# VHH binder design against an AHSA1-like domain protein from Hyphomicrobiales

The target is an Activator of Hsp90 ATPase homologue 1/2-like C-terminal domain-containing protein from Hyphomicrobiales; the sequence used may be one domain of it. The binder is a nanobody (VHH). Numbering is sequential along each chain.

Target sequence: MDTAAESYARGKTAEPYGTMLAPETVRIERLLPGPIERVWSYLTDSDKRAKWFAGGPMELRQGGAVSLTFRNSDLSDGETHPDSVCSADGVDHVMTGVITKCEPPRLLSFNWSADGTGTDTTFELSQEGPDTRLVVTHRRIPNRMQLVNMSAGWHVHIGILIDLLSETTPRRFWPEQIRLMKVYQARFAE

Starting binder sequence: QVQLQESGGGTVQPGGSLKLSCSAAPEFFNSGSAIGWFRQAPGQEREFVAGIFLKSGKTYYADSVKGRFTISRDNAMNAVYLQMNSVKAEDTAVYYCAATFPGFLGTDPEVYLYWGQGTQVTVSS

A model of the two together, with the target as the first chain:
Amino acid sequence: MDTAAESYARGKTAEPYGTMLAPETVRIERLLPGPIERVWSYLTDSDKRAKWFAGGPMELRQGGAVSLTFRNSDLSDGETHPDSVCSADGVDHVMTGVITKCEPPRLLSFNWSADGTGTDTTFELSQEGPDTRLVVTHRRIPNRMQLVNMSAGWHVHIGILIDLLSETTPRRFWPEQIRLMKVYQARFAE
Amino acid sequence: QVQLQESGGGTVQPGGSLKLSCSAAPEFFNSGSAIGWFRQAPGQEREFVAGIFLKSGKTYYADSVKGRFTISRDNAMNAVYLQMNSVKAEDTAVYYCAATFPGFLGTDPEVYLYWGQGTQVTVSS
């Protein structure tokens, strides 16, 4: 019996925590419902990506430009969201960066600065039966404070992606972000 | 390890002025964190007062203090200040500085991972 597949199919919240591979690197892995091409479209299509992470254009080739707009208060029905003044105003937190690798449908990597000197995110996909395994690796994180924040952020964003792919109500971003920052702070205490 | 330290609290007359300081570790300035000031009166929950993004300098204020309080930063001194003018009895509270992770600023105390120990401000006639 494949207990992990059953957990993903039911949209369970018992999700393994991200792992610190090095002081500046976190990895988080998930089995996502559905085929690899569907999951790939949620990484690459601006409208689909906006539902769980950030909308905006990506030139899907090495050296291509990336512009992502983060509106985390909009990722779920926001009637009872945290009182986050900046996010609630629709103030766009726009990141501009550059694609460093793009091998559809398996690999998408980008740098969080346009000149390539920022931190790095790599998405890796592989087909597992009817489902898709996603590995997110975020590298060159400059300090513990950012490592905790980014680990919690990936955990929540991928959780929302799972909710969407499972056709369940997306979890609320800010309550989960706050909870997970405390968890990752404790887990990464050193 | 102390990462945030408030100072400058004290007693002030209504209508008077007082300046609070928050000494912050250099990495908050380098990472683009935000610093917020919160206050807590006895029996009340912590309340957002003002916030500033340390990299951009963009500022935000609670409606109750807008026009009377000014938040500012001094990157050379690794400090954030809260200038309190035209103070009122309702401004009496323990004032805390707190820091977020990079990329956002909010009014919910729960988004702030680092907190100072607080400094008492008392407005009395």

The site on the target combines helical residues, among them Met145, Asn149, Trp174, Ile178, Met181 and Lys182, with a loop running from His81 to Ser87. It therefore offers greasy patches, a positive charge at Lys182 and a negative one at Asp83.

In the starting model, the binder's CDR3 did most of the work. Phe101 packed on the target's Met145, Asn149 and Met181, Phe104 on Trp174, and Leu105 on Cys86. Thr107 hydrogen-bonded to Asp83, and Glu110 formed a salt bridge with Lys182. From CDR1, Phe28 packed on Met145; from CDR2, Tyr60 packed on Cys86.

Structures and outcomes alike are computed, not measured: each change in binding reflects how a structure prediction model rated the variant's interface.

## Trial 1: p.Gly106Asn

This substitution sat in CDR3, near the target's 83–85 loop. Modelled in complex with the target, the variant was seemingly no different as a binder, and the current lead stayed as it was. Gly106 had only grazed Asp83, Ser84 and Val85. The asparagine's placement was too uncertain to read, so the contacts offer no explanation.

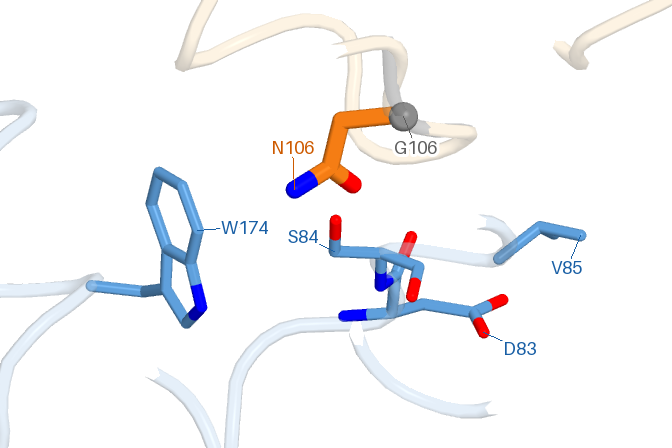
Close-up of p.Gly106Asn laid onto the earlier design's pose, with the old side chain in gray, the new one in orange and the target's Asp83, Ser84, Val85 and Trp174 in blue. Throughout, dashed lines are the polar contacts of just the one model drawn; the description keeps to bonds found in a majority of the models.

## Trial 2: p.Glu27Trp

Here a CDR1 residue at the edge of the interface was examined. Binding to the target was predicted to be diminished by the substitution, which was dropped. Glu27 had made only light contact with the target's Met145. The model did not place the tryptophan reliably; its much larger, uncharged side chain may have been hard to accommodate.

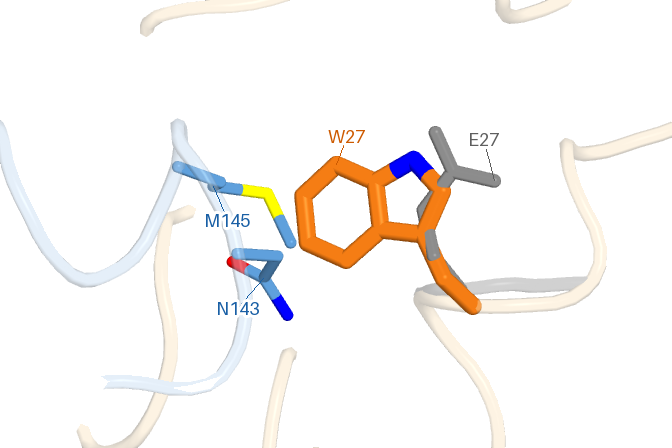
Close-up of p.Glu27Trp laid onto the earlier design's pose, with the target's Asn143 and Met145.

## Trial 3: p.Phe28Trp + p.Phe101Arg

This trial paired a CDR1 substitution with one in CDR3. Against the current lead, the pair lowered predicted affinity for the target and was not kept. Phe28 had packed on the target's Met145, and Phe101 on Met145, Asn149 and Met181. Neither replacement had a dependable modelled position. Putting a charged arginine where an aromatic ring had met methionines may have hurt, but the two effects cannot be separated.

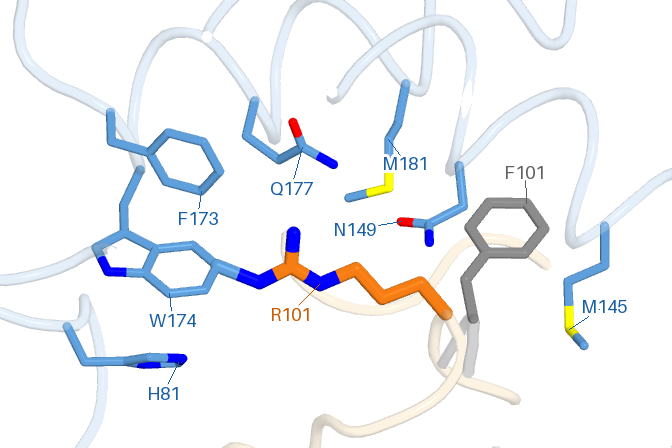
Close-up of p.Phe101Arg, with the target's His81, Met145, Asn149, Phe173, Trp174, Gln177 and Met181.

## Trial 4: p.Ser31Lys + p.Leu105Phe

Again one substitution fell in CDR1 and one in CDR3. Predicted affinity for the target worsened, and the current lead was retained. Ser31 had lightly touched the target's Met145, while Leu105 had packed on Cys86. The new side chains could not be placed with confidence, so the contacts do not show which change mattered or why.

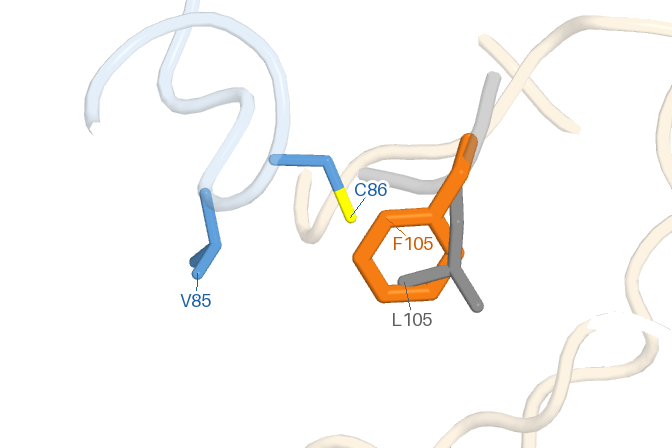
Close-up of p.Leu105Phe laid onto the earlier design's pose, with the target's Val85 and Cys86.

## Trial 5: p.Pro102Tyr

This substitution put a large aromatic side chain in CDR3, beside the target's helices. The variant, as modelled with the target, was seemingly no different as a binder, so it was not carried forward. Pro102 had brushed Asn149; Tyr102 packed on Asn149, Trp174 and Gln177. Elsewhere, the binder's Phe53 and Lys55 gained packing on Ser87 and Val91, and Tyr60 gained a hydrogen bond to Ser87. Phe101 lost Met181, however, and Val111 lost Ile178. These gains and losses may have offset each other.

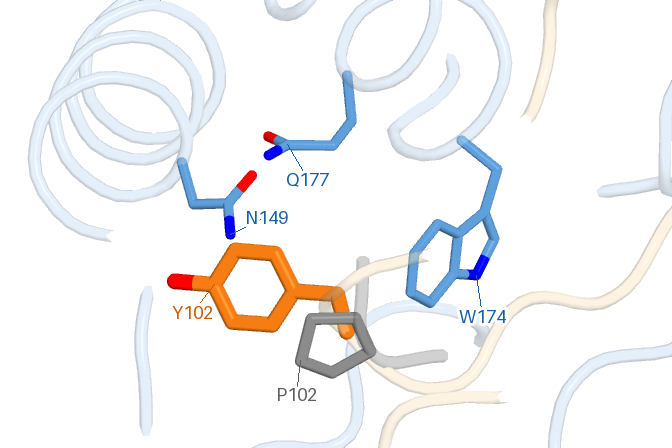
Close-up of p.Pro102Tyr with the old binder laid onto the new pose, showing the target's Asn149, Trp174 and Gln177.

## Trial 6: p.Phe101Leu + p.Pro102Leu

Two neighbouring CDR3 residues were both changed to leucine. Binding to the target was predicted to be enhanced by the pair, which became the current lead. Leu101 kept packing on Met145 but gave up Phe101's contacts with Asn149 and Met181. Leu102 packed on Ile178 and Met181, where Pro102 had only grazed Asn149. Phe104 also gained packing on Pro82, and Leu105 a backbone-to-backbone hydrogen bond with Cys86, while Val111 lost Ile178. Leu102's nonpolar contact with the helices plausibly helped, though the pair was not split.

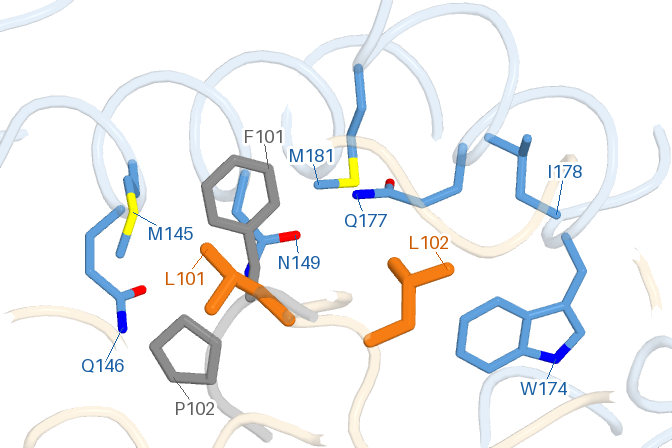
Close-up of p.Phe101Leu and p.Pro102Leu, with the target's Met145, Gln146, Asn149, Trp174, Gln177, Ile178 and Met181.

## Trial 7: p.Phe104Ile

This substitution replaced an aromatic CDR3 side chain with a smaller aliphatic one. Against the current lead, it kept predicted affinity for the target at baseline and was not adopted. Phe104 had packed on His81, Pro82, Ser84, Ser87 and Trp174. Ile104 kept Trp174 and added Ala88, while the binder's Leu102 gained Gln177. Retaining a nonpolar contact with Trp174 may have limited the cost of losing the ring.

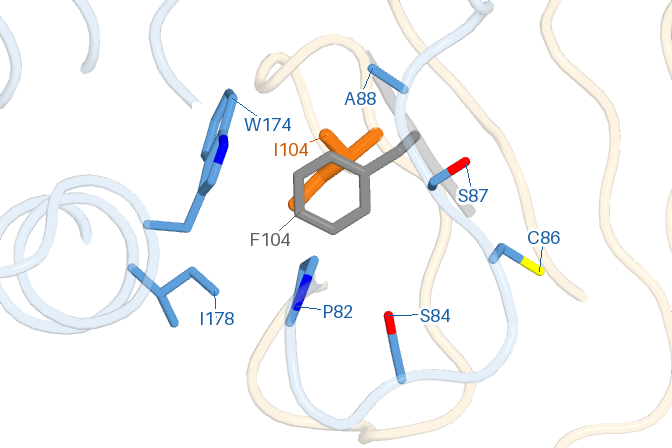
Close-up of p.Phe104Ile, with the target's Pro82, Ser84, Cys86, Ser87, Ala88, Trp174 and Ile178.

## Trial 8: p.Lys58Ala + p.Gly106Asn

A CDR2 truncation was combined with the CDR3 substitution from trial 1. Predicted affinity for the target worsened, and the lead did not change. Lys58 had lightly touched Cys86, and Gly106 had skimmed Asp83, Ser84 and Val85. Neither new residue was modelled clearly enough to interpret, so the cause remains open.

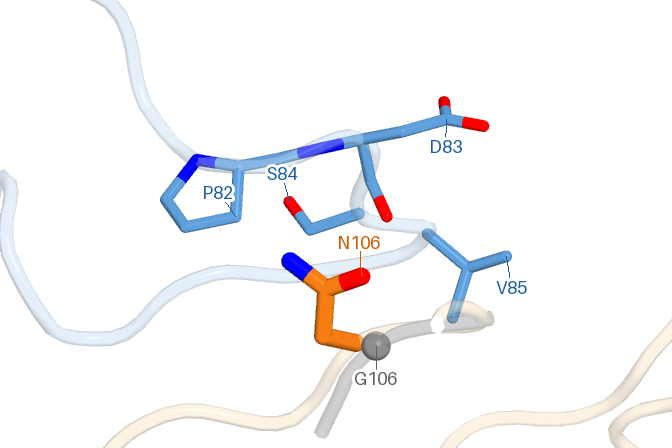
Close-up of p.Gly106Asn, with the target's Pro82, Asp83, Ser84 and Val85.

## Trial 9: p.Gly106Arg

The same glycine was replaced by a long, positively charged residue. In complex with the target, the modelled variant was seemingly a weaker binder, and the substitution was discarded. Arg106 packed on Pro82 and Asp83, more contact than glycine had made, and Val111 regained Ile178. Phe104, however, lost Pro82. The added contacts do not explain the decline; the bulk of arginine may have disturbed the loop.

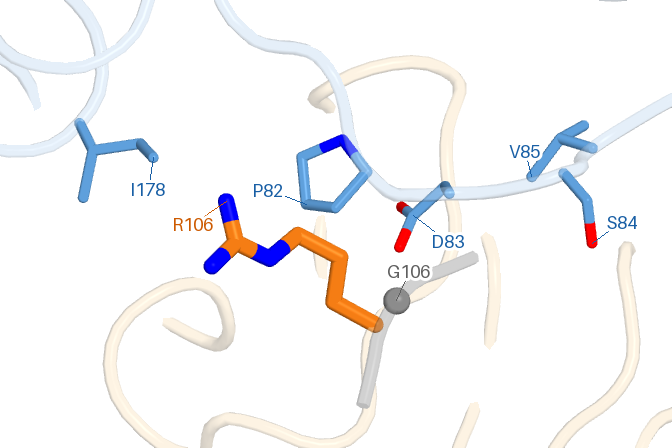
Close-up of p.Gly106Arg, with the target's Pro82, Asp83, Ser84, Val85 and Ile178.

## Trial 10: p.Phe28Ile + p.Glu110Phe

This trial changed an aromatic residue in CDR1 and an acidic one in CDR3. Binding to the target was predicted to be greatly diminished, and both substitutions were rejected. Phe28 had packed on Met145, and Glu110 had formed a salt bridge with Lys182. The variant's own contacts were not reliably modelled. Phenylalanine carries no charge to pair with Lys182, a likely contributor, but the share due to position 28 is unknown.

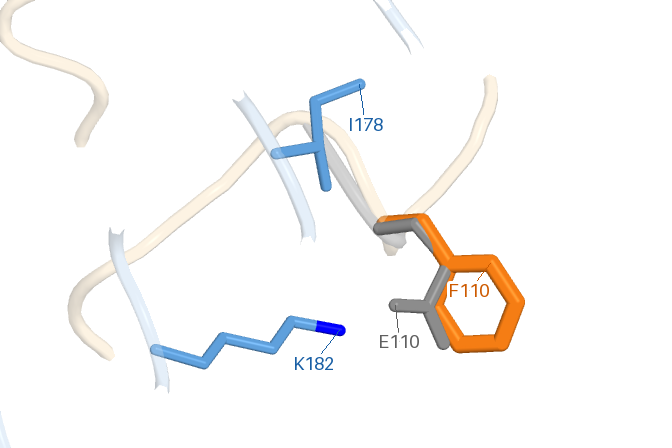
Close-up of p.Glu110Phe laid onto the earlier design's pose, with the target's Ile178 and Lys182.

## Trial 11: p.Thr107Pro

This substitution fell at the CDR3 residue bound to the target's Asp83. Relative to the current lead, predicted affinity for the target held at baseline, and the threonine stayed. Thr107 had made a backbone-to-backbone hydrogen bond with Asp83 and a side-chain hydrogen bond to its backbone. Pro107 only packed on Asp83. Leu102 gained Trp174, while Leu105 lost its backbone hydrogen bond with Cys86. The new packing may have compensated, though the contacts alone would have suggested a loss.

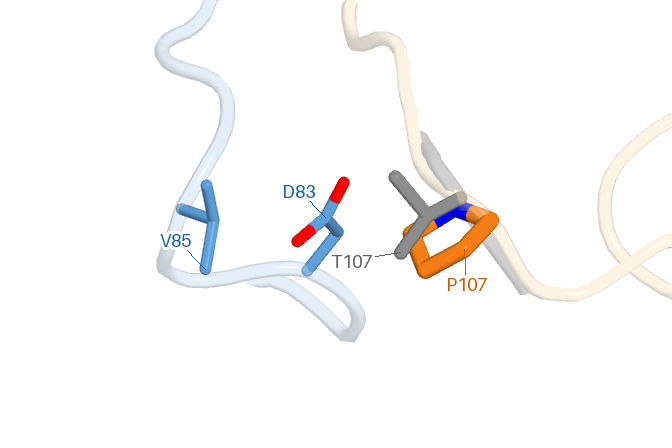
Close-up of p.Thr107Pro, with the target's Asp83 and Val85.

## Trial 12: p.Asn30Ser + p.Phe53Leu + p.Leu105Ile

One substitution was made in each CDR. Predicted affinity for the target improved, and all three were carried into the new current lead. Position 30 had no steady target contact before or after. Leu53 kept Phe53's packing on Ser87 and Ala88 but lost Cys86. Ile105 packed on Cys86 and kept a backbone hydrogen bond with it, while the one with Val85 disappeared. The binder's Gln3 also gained packing on Met145. Ile105's nonpolar packing may have helped, but nothing here isolates it from its companions.

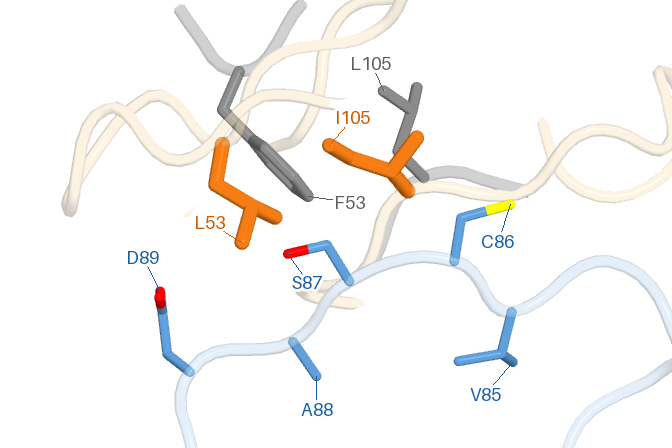
Close-up of p.Leu105Ile and p.Phe53Leu, with the target's Val85, Cys86, Ser87, Ala88 and Asp89.

## Trial 13: p.Gly106Asn

The substitution from trial 1 was tested again, now on the updated lead. The modelled complex suggested a much weaker binder, and Gly106 was kept. The glycine had no steady target contact in this background. Asn106 gained a side-chain hydrogen bond to the backbone of Pro82, while Glu27 lost its packing on Asn143. The extra hydrogen bond evidently did not pay for itself in the prediction; why the penalty was so much larger than in trial 1 is unclear.

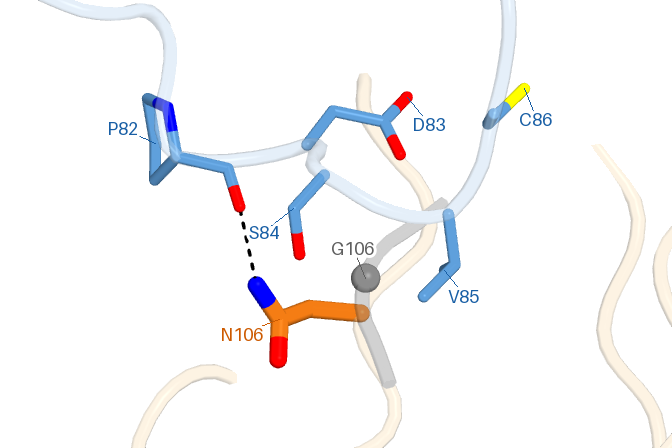
Close-up of p.Gly106Asn, with the target's Pro82, Asp83, Ser84, Val85 and Cys86.

## Trial 14: p.Thr100Val

Here a polar residue early in CDR3 was exchanged for a nonpolar one of similar size. Binding to the target was predicted to be enhanced, and Val100 joined the current lead. Thr100 had no steady target contact; Val100 lightly touched Met181. Ser31 gained a hydrogen bond to Gln146, and Leu101 gained packing on Gln146 and a backbone hydrogen bond to Asn149. Valine's nonpolar side chain may simply suit the neighbourhood of Met181 better.

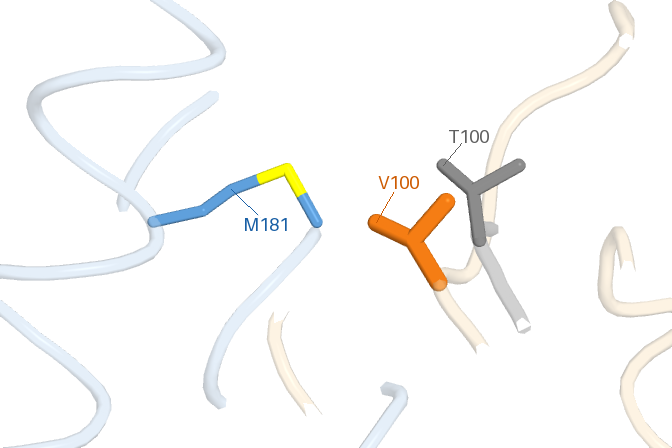
Close-up of p.Thr100Val, with the target's Met181.

## Trial 15: p.Phe28Lys + p.Phe104Pro + p.Glu110Asp

Three contact residues were changed together. Against the current lead, the trio greatly lowered predicted affinity for the target, and none was retained. The binding pose shifted. Lys28 lost Phe28's packing on Met145, and Pro104 kept Trp174 but not His81, Pro82 or Cys86. Asp110 kept its backbone hydrogen bond to Lys182 without the salt bridge. Ser31 also lost Gln146. New hydrogen bonds from Glu27 to the backbone of Arg144 and from Tyr60 to Ser87, plus Val100's packing on Met181, did not make up the difference. Aspartate's shorter side chain may have contributed, but the three effects are entangled.

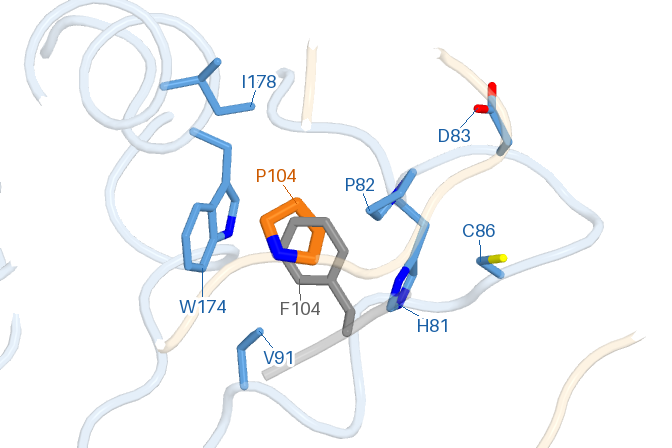
Close-up of p.Phe104Pro, with the target's His81, Pro82, Asp83, Cys86, Val91, Trp174 and Ile178.

## Trial 16: p.Ile105Val + p.Thr107Arg + p.Leu113His

These three substitutions were spread along CDR3. Predicted affinity for the target worsened sharply, and the lead was left unchanged. Val105 still packed on Cys86. Arg107 only skimmed the 83–86 loop, losing Thr107's hydrogen bonds to Asp83 and firm packing on Val85. His113 gained a side-chain hydrogen bond to the backbone of Ile178 and kept its backbone hydrogen bond to Gln185, but lost packing on Gln185. The loss of Thr107's contacts is a plausible factor, not an isolated cause.

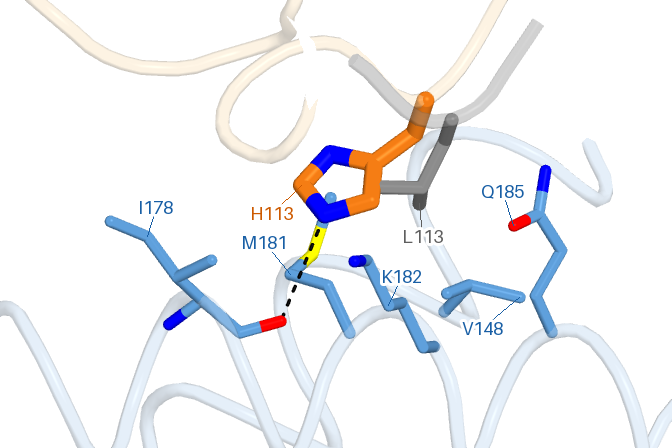
Close-up of p.Leu113His, with the target's Val148, Ile178, Met181, Lys182 and Gln185.

## The final design

The overall best was the lead established in trial 14. It carried p.Asn30Ser, p.Phe53Leu, p.Thr100Val, p.Phe101Leu, p.Pro102Leu and p.Leu105Ile. Its predicted binding was far better than the starting design's, with moderate confidence in the modelled interface.

Final binder sequence: QVQLQESGGGTVQPGGSLKLSCSAAPEFFSSGSAIGWFRQAPGQEREFVAGILLKSGKTYYADSVKGRFTISRDNAMNAVYLQMNSVKAEDTAVYYCAAVLLGFIGTDPEVYLYWGQGTQVTVSS

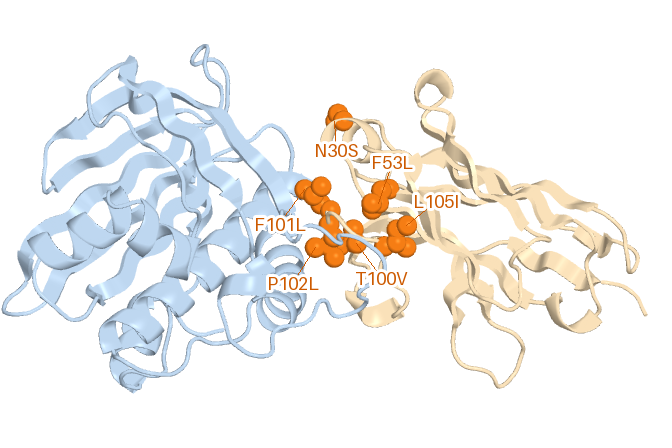
The whole final complex, with the target in pale blue, the binder in pale orange and the side chains that differ from the start as orange spheres.

## What this target wants from a binder

The predictions favored a CDR3 that set nonpolar side chains against the target's helices. Valine at 100 was the only improvement seen from a single substitution. Leucines at 101 and 102 improved the design as a pair, reaching Met145, Ile178 and Met181. At 104, a nonpolar side chain against Trp174 seemed useful: isoleucine held the baseline, while proline appeared only within a failed trio.

At the target's loop, isoleucine at 105 suited Cys86 as part of a successful trio. Thr107 made good use of Asp83, yet proline there was tolerated, so its hydrogen bonds were not shown to be essential. Arginine at 107 is best avoided, with the caution that it was tested only in company.

Glu110, facing Lys182, is worth keeping: both trials that removed its salt bridge fell far behind, though each also altered Phe28. That leaves Phe28, which packed on Met145, as a residue to preserve too. Leu113 merits the same care on weaker evidence.

Gly106 is best left small. Asparagine was neutral at first but strongly unfavorable in a later lead, and arginine was unfavorable by itself. Tryptophan at 27 was also predicted to be harmful. At both positions, extra size brought no predicted benefit, and at 106 even added contacts did not help.